Designing a nanobody against a bacterial peroxiredoxin

A protein surface that mixes charged and greasy side chains poses a chemical problem: a binder has to cover the nonpolar parts without stranding the charges away from water. The site considered here, formed largely by a helix and nearby loops of a bacterial thioredoxin-dependent peroxiredoxin, is such a surface. All structures and binding effects below are inferred by computation, and none has been observed experimentally.

Target sequence: MPATTLVDGEGKTIELREKIGRPLVVYFYPKDDTFGCTKEACTFRDHYEDFLGAGADVIGVSRDDAESHAKFKAQNRLPFMLLTDPGGKVANAWNVKGPLGLPGRVTFVFDKAGVLRHKFESAIRFGKHVEEALEMVKKLARG

Starting nanobody: DVQLQASGGGSVQAGGSLRLSCVASQNNLNFQFMGWYRQVPGSQRERVALIVNEFILYAGSVEGRFTISRDNAKNSIYLQMNNLKPEDSAVYYCRAFSRSNYWGQGTQVTVSS

Residues are numbered sequentially along each chain, without an antibody scheme. At the start, the binder's Phe33 in CDR1 and Phe97 in CDR3 share the target's Leu52. CDR2 reaches across the target's Tyr48 and its loop from Arg77 to Pro79, while the binder's framework residues Arg47 and Glu63 form salt bridges with the target's Glu49 and Arg77, respectively. Each round makes its changes to the running best and is compared with it.

Round 1 changes leucine 50 to tyrosine and phenylalanine 97 to arginine, and the variant is predicted to bind far worse. The binder's Leu50 originally lies against the target's Glu49, and its Phe97 covers the target's Leu52 and Gly53. The variant cannot be placed reliably, so its contacts are unknown. Crowding near the glutamate and a charge on a nonpolar patch are both plausible causes.

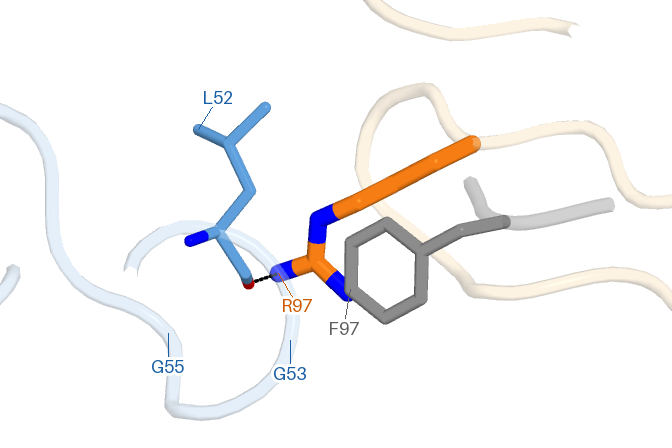
Phenylalanine 97 to arginine near the target's Leu52, Gly53 and Gly55, with the old side chain gray, the new one orange and target residues blue. In every panel, a dashed line is a polar contact in that particular model; the discussion ignores those that don't recur across predictions.

Round 2 takes phenylalanine 33 to isoleucine and phenylalanine 55 to tyrosine. Predicted binding is far worse, and no dependable arrangement of the complex emerges. The binder gives up a flat ring against the target's Glu49 and Leu52 and adds a hydroxyl to the ring lying along the target's Arg77, Leu78 and Pro79. Either could be responsible.

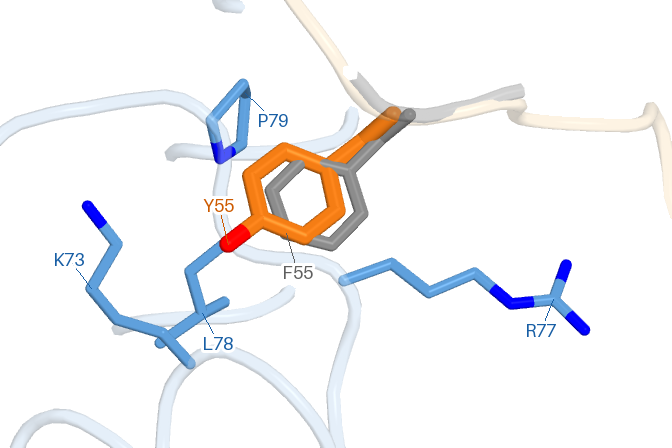
Phenylalanine 55 to tyrosine, with the target's Lys73, Arg77, Leu78 and Pro79.

With phenylalanine 55 to valine and isoleucine 56 to phenylalanine, round 3 is predicted to bind better and becomes the running best. The binder's Val55 keeps contact with the target's Arg77 and Pro79 but lets go of Leu78, while the binder's residue 56 only grazes that arginine before and after. The binder's Asn53 gains a hydrogen bond to the target's Tyr48. A compact side chain at 55 may let CDR2 settle more comfortably, although the two changes are not tested separately.

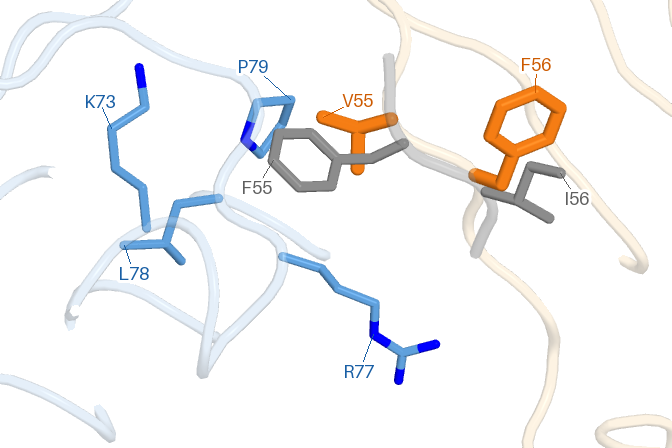
Phenylalanine 55 to valine and isoleucine 56 to phenylalanine, beside the target's Lys73, Arg77, Leu78 and Pro79.

Round 4 pairs leucine 50 to phenylalanine with phenylalanine 97 to tyrosine, and is predicted to bind far worse. Both side chains grow, one beside the target's Glu49 and the other over its Leu52 and Gly53. As in round 1, there is no trustworthy model to inspect, but extra bulk may be hard to fit here.

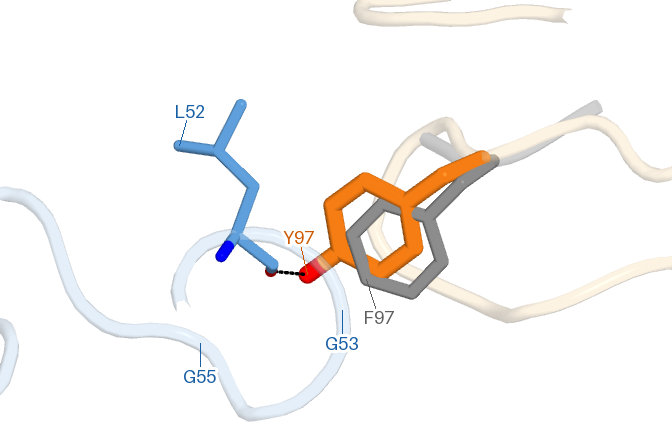
Phenylalanine 97 to tyrosine, with the target's Leu52, Gly53 and Gly55.

In round 5, valine 52 to isoleucine and phenylalanine 97 to alanine give a design predicted to bind worse. The binder's Ile52 meets the target's Tyr48 and Pro79 just as valine does. Its Ala97 no longer reaches the target's Leu52 and Gly53, and its Gln32 picks up contact with that leucine. The contacts do not settle whether the added methyl group or the missing ring is the cost.

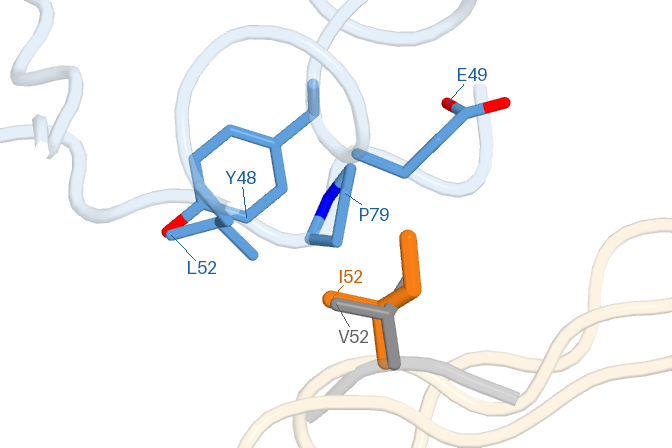
Valine 52 to isoleucine, among the target's Tyr48, Glu49, Leu52 and Pro79.

Round 6 changes only arginine 99 to tryptophan, and the result is predicted to bind worse. Neither side chain holds a lasting contact with the target from this CDR3 position, so the contacts offer no explanation. The large ring may simply be left exposed, with nothing to lie against.

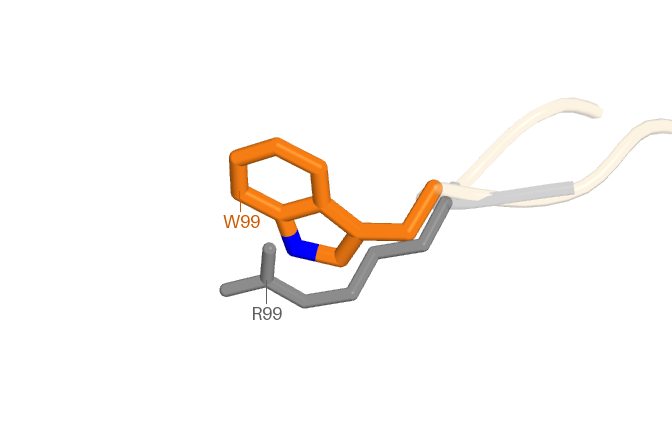
Arginine 99 to tryptophan, with no target residue close enough to be drawn.

Round 7 combines leucine 50 to arginine with phenylalanine 97 to asparagine. This variant is predicted to bind far worse, despite some attractive contacts. The binder's Arg50 forms a salt bridge with the target's Glu49, and its Arg95 forms another with the target's Asp50. Its Asn97 keeps the target's Leu52, now also touched by the binder's Gln32, but loses Gly53. Burying polar groups costs them their water, and the new ion pairs may not repay that.

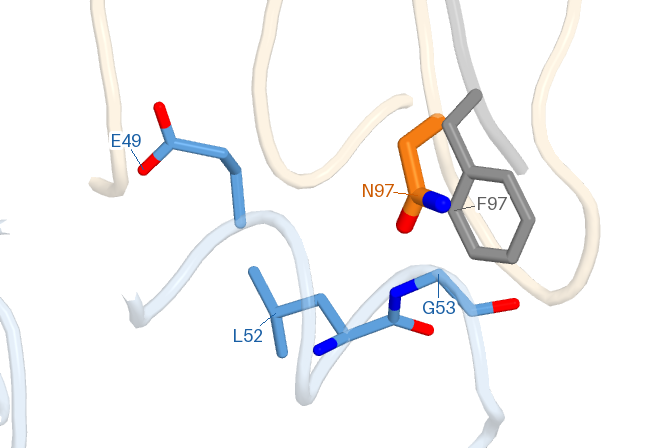
Phenylalanine 97 to asparagine, with the target's Glu49, Leu52 and Gly53.

Round 8 tries valine 55 to aspartate together with phenylalanine 97 to asparagine, and is predicted to bind far worse. An aspartate might seem a natural partner for the target's Arg77, but the valine it replaces also rests on the target's nonpolar Pro79. The complex cannot be modelled with confidence, and since Asn97 also features in round 7, the aspartate alone cannot be blamed.

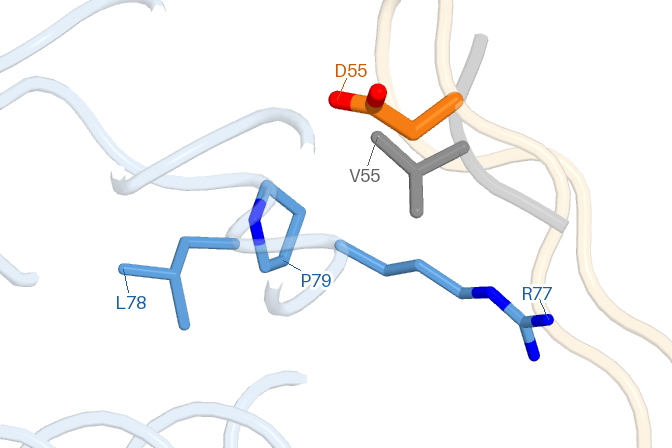
Valine 55 to aspartate, beside the target's Arg77, Leu78 and Pro79.

For round 9, valine 52 to alanine and asparagine 53 to phenylalanine, the prediction is far worse binding. The binder's Val52 normally sits against the target's Tyr48 and Pro79, and its Asn53 hydrogen bonds to that tyrosine and to the proline's backbone. Alanine offers less surface, and a phenyl ring cannot make those bonds. Together this may explain why no convincing binding mode is found.

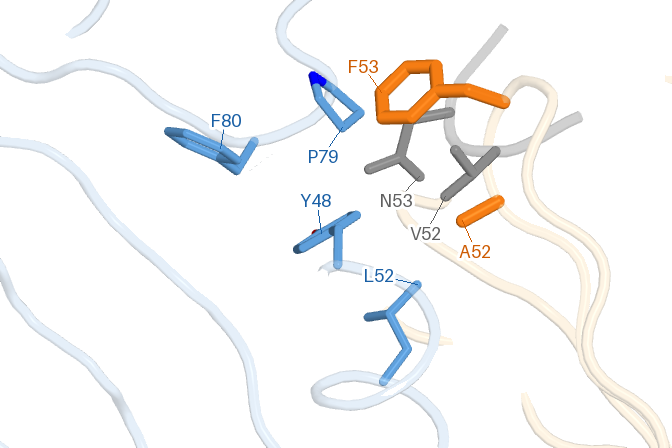
Valine 52 to alanine and asparagine 53 to phenylalanine, near the target's Tyr48, Leu52, Pro79 and Phe80.

Round 10 changes phenylalanine 56 to leucine and phenylalanine 97 to glycine. The design is predicted to bind better, and both changes carry forward into the running best. The binder's residue 56 still just brushes the target's Arg77. Its Gly97 gives up the target's Leu52 and Gly53, but neighbours take over: the binder's Gln32 meets the leucine, its Phe33 extends to the glycine, and its Arg95 pairs with the target's Asp50. Glycine may give CDR3 room or flexibility that alanine and asparagine do not, though the accompanying changes differ in each case.

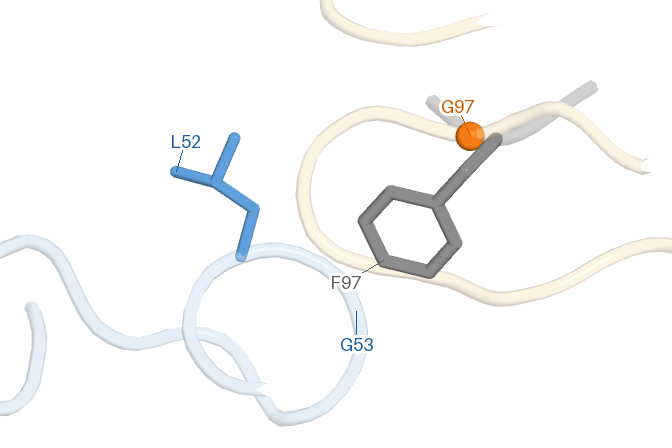
Phenylalanine 97 to glycine, with the target's Leu52 and Gly53.

Asparagine 101 to threonine, in round 11, is predicted to bind about as well as the running best, which stays in place. The shorter threonine has only a faint contact with the target's Gly53, where asparagine fits closely. Meanwhile the binder's Arg99 gains a hydrogen bond between its backbone and that of the target's Gly55, and the two effects may cancel.

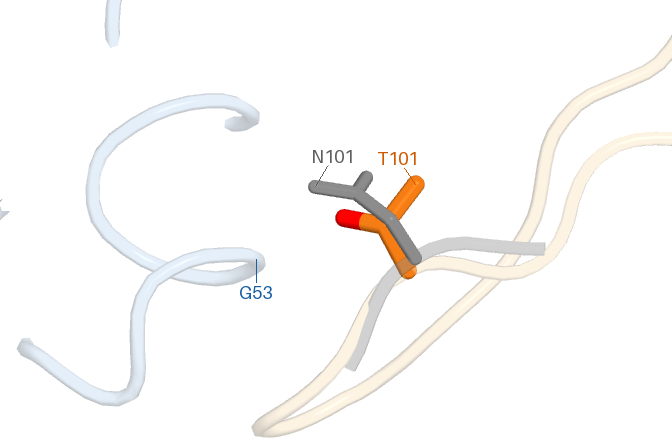
Asparagine 101 to threonine, next to the target's Gly53.

Round 12 makes the changes phenylalanine 33 to tyrosine and leucine 50 to asparagine, and is predicted to bind worse. The binder's Tyr33 keeps the same partners as phenylalanine. Its Asn50 adds a hydrogen bond to the target's Glu49, and its Val52 and Arg95 also come against that glutamate. However, the binder's Arg47 loses both its close fit and its salt bridge there, so a neutral hydrogen bond may be a poor exchange for the ion pair.

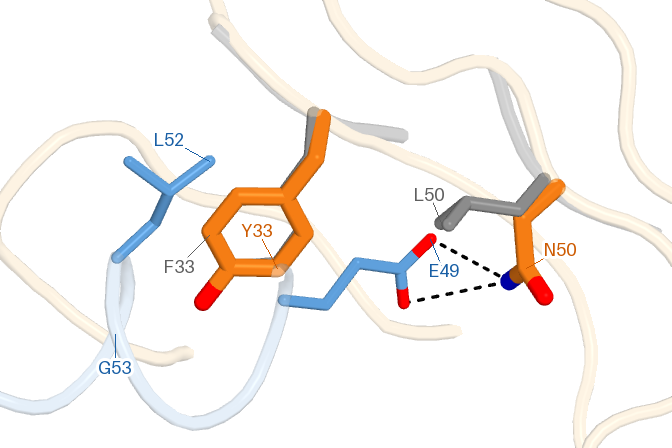
Phenylalanine 33 to tyrosine and leucine 50 to asparagine, with the target's Glu49, Leu52 and Gly53.

Round 13, leucine 50 to glycine with valine 55 to isoleucine, leaves predicted binding essentially unchanged and is not carried forward. The binder's Ile55 touches the target's Arg77 and Pro79 as valine does. Its Gly50 no longer reaches the target's Glu49, which the binder's Val52 and Arg95 now contact instead. Hydrogen bonds from the binder's Tyr37 to that glutamate and from its Asn53 to the target's Tyr48 disappear. Leu50 thus seems dispensable, at least in this pairing.

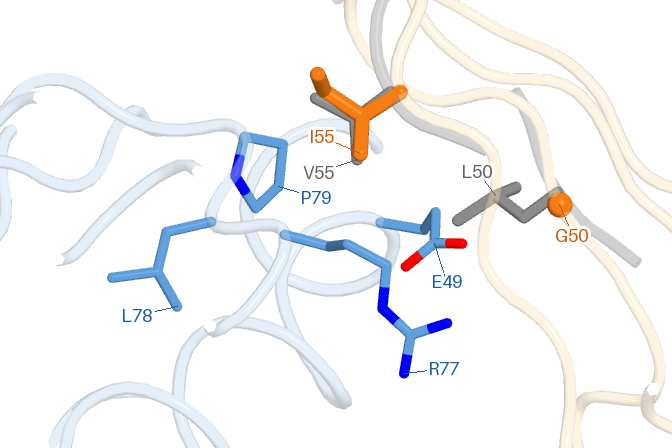
Leucine 50 to glycine and valine 55 to isoleucine, with the target's Glu49, Arg77, Leu78 and Pro79.

In round 14, leucine 57 to phenylalanine and arginine 99 to methionine are predicted to make binding worse. The binder's Met99 stays against the target's Arg22 and removes a close approach of two positive charges, while its Phe57 keeps leucine's partners, the target's Arg45 and Arg77. The losses lie in the binder's framework: Arg47 gives up its salt bridge to the target's Asp46 and its close fit against Glu49, and Glu63 its salt bridge to the target's Arg77. The larger ring may be nudging that side away.

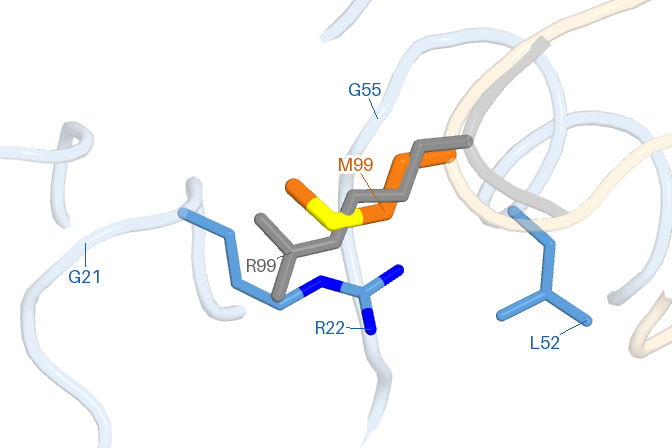
Arginine 99 to methionine, near the target's Gly21, Arg22, Leu52 and Gly55.

Round 15 changes glutamine 32 to tryptophan and phenylalanine 33 to glutamate, and is predicted to bind far worse. Both original residues lie against the target's Leu52, and the phenylalanine also spans its Glu49 and Gly53. The variant has no reliable placement. A negative charge near the target's Glu49 and Asp50 would probably be repelled, and the tryptophan may add crowding.

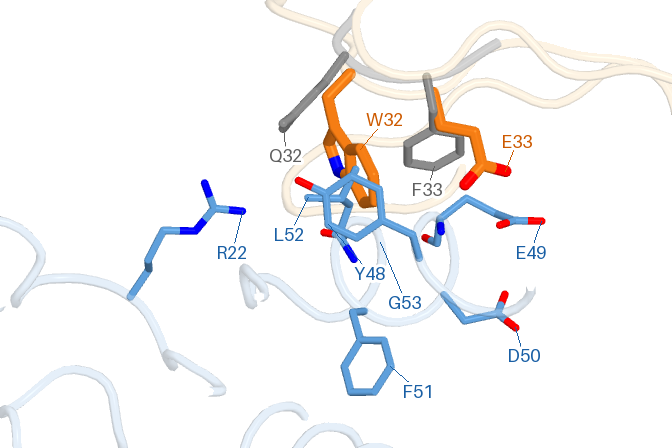
Glutamine 32 to tryptophan and phenylalanine 33 to glutamate, with the variant laid onto the earlier design's pose beside the target's Arg22 and its stretch from Tyr48 to Gly53.

Serine 98 to glutamate and arginine 99 to isoleucine make up round 16, where predicted binding is again far worse. The binder's residue 98 remains at the fringe of the interface, and its Glu98 forms no salt bridge with the target's Arg22. Its Ile99 trades firm contact with that arginine for glancing ones there and from the target's Leu52 to Gly55. Relieving the charge repulsion is apparently not enough in this pairing.

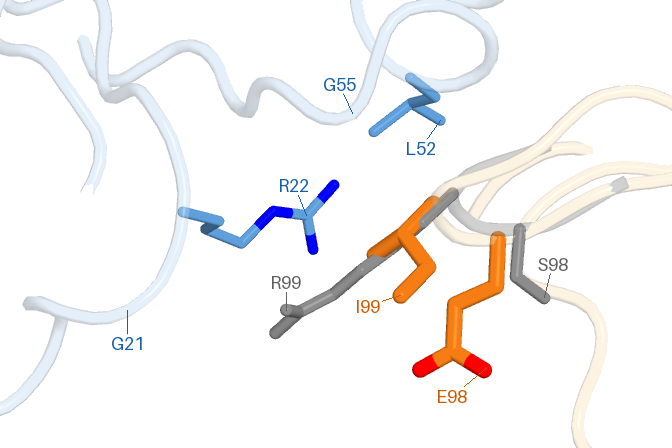
Serine 98 to glutamate and arginine 99 to isoleucine, near the target's Gly21, Arg22, Leu52 and Gly55.

Round 17 takes phenylalanine 33 to isoleucine and leucine 56 to isoleucine, and the variant is predicted to bind far worse. The binder's Ile33 retains the target's Glu49 and Leu52 but falls short of Gly53, and the salt bridge from the binder's Arg95 to the target's Asp50 is lost. Because the binder's residue 56 hardly meets the target either way, the missing ring is the likelier cause, in keeping with round 2.

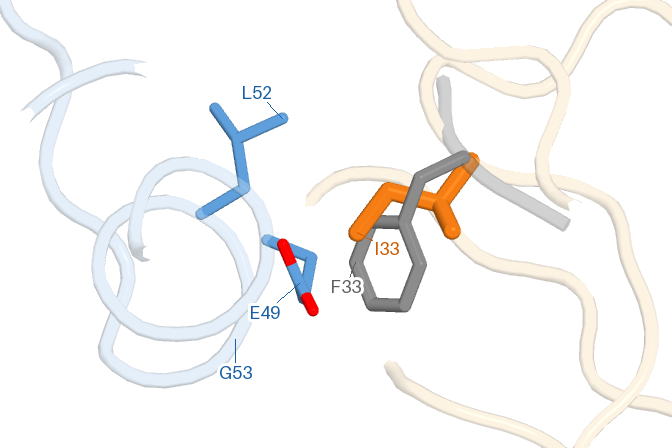
Phenylalanine 33 to isoleucine, with the target's Glu49, Leu52 and Gly53.

Round 18 returns to arginine 99 to tryptophan on its own. It is predicted to bind better and becomes the running best. The binder's Arg99 sits uncomfortably near the like charge of the target's Arg22, whereas the neutral indole lies against that arginine and spreads over the target's Leu52, Gly55, Ala56 and Asp57. The binder's Ser100 also gains a backbone hydrogen bond with the main chain of the target's Leu52. The contrast with round 6 suggests that the intervening changes, most plausibly Gly97, bring this position within reach of the target.

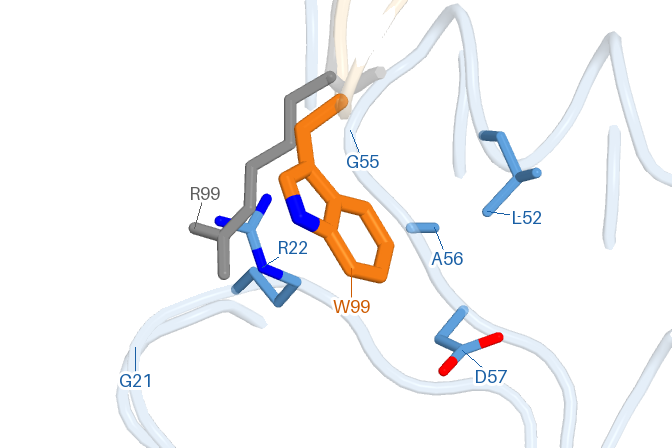
Arginine 99 to tryptophan, among the target's Gly21, Arg22, Leu52, Gly55, Ala56 and Asp57.

The round 18 design is the best overall. It differs from the start by Val55, Leu56, Gly97 and Trp99, has a confidently modelled interface, and is predicted to bind far better than the starting nanobody.

Final nanobody: DVQLQASGGGSVQAGGSLRLSCVASQNNLNFQFMGWYRQVPGSQRERVALIVNEVLLYAGSVEGRFTISRDNAKNSIYLQMNNLKPEDSAVYYCRAGSWSNYWGQGTQVTVSS

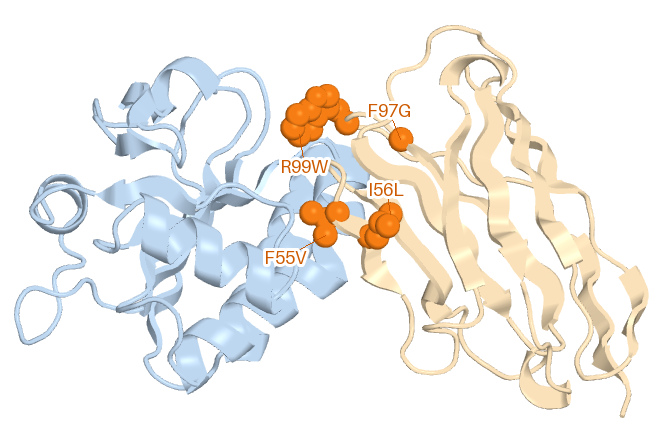
The whole final complex, with the target pale blue, the binder pale orange and the side chains that differ from the start as orange spheres.

Against this target, the predictions favor phenylalanine at binder position 33, covering the target's Glu49, Leu52 and Gly53 with help from the binder's Gln32. The acidic face of the helix suits the binder's Arg47 and Arg95 as salt bridge partners, with its Tyr37 adding a hydrogen bond. Along the target's Tyr48 and the Arg77 loop, the preference is for compact aliphatic side chains at binder positions 52, 55 and 57, and a hydrogen-bonding asparagine at 53. In CDR3, tryptophan at 99 is favored once Gly97 and Leu56 are in place.

The predictions argue against large side chains at binder position 50, charges on the target's nonpolar patches, and loss of the ring at binder position 33, though these lessons come from paired changes. They also caution against judging a change by a new salt bridge alone, or assuming it will act the same way once its neighbours have changed.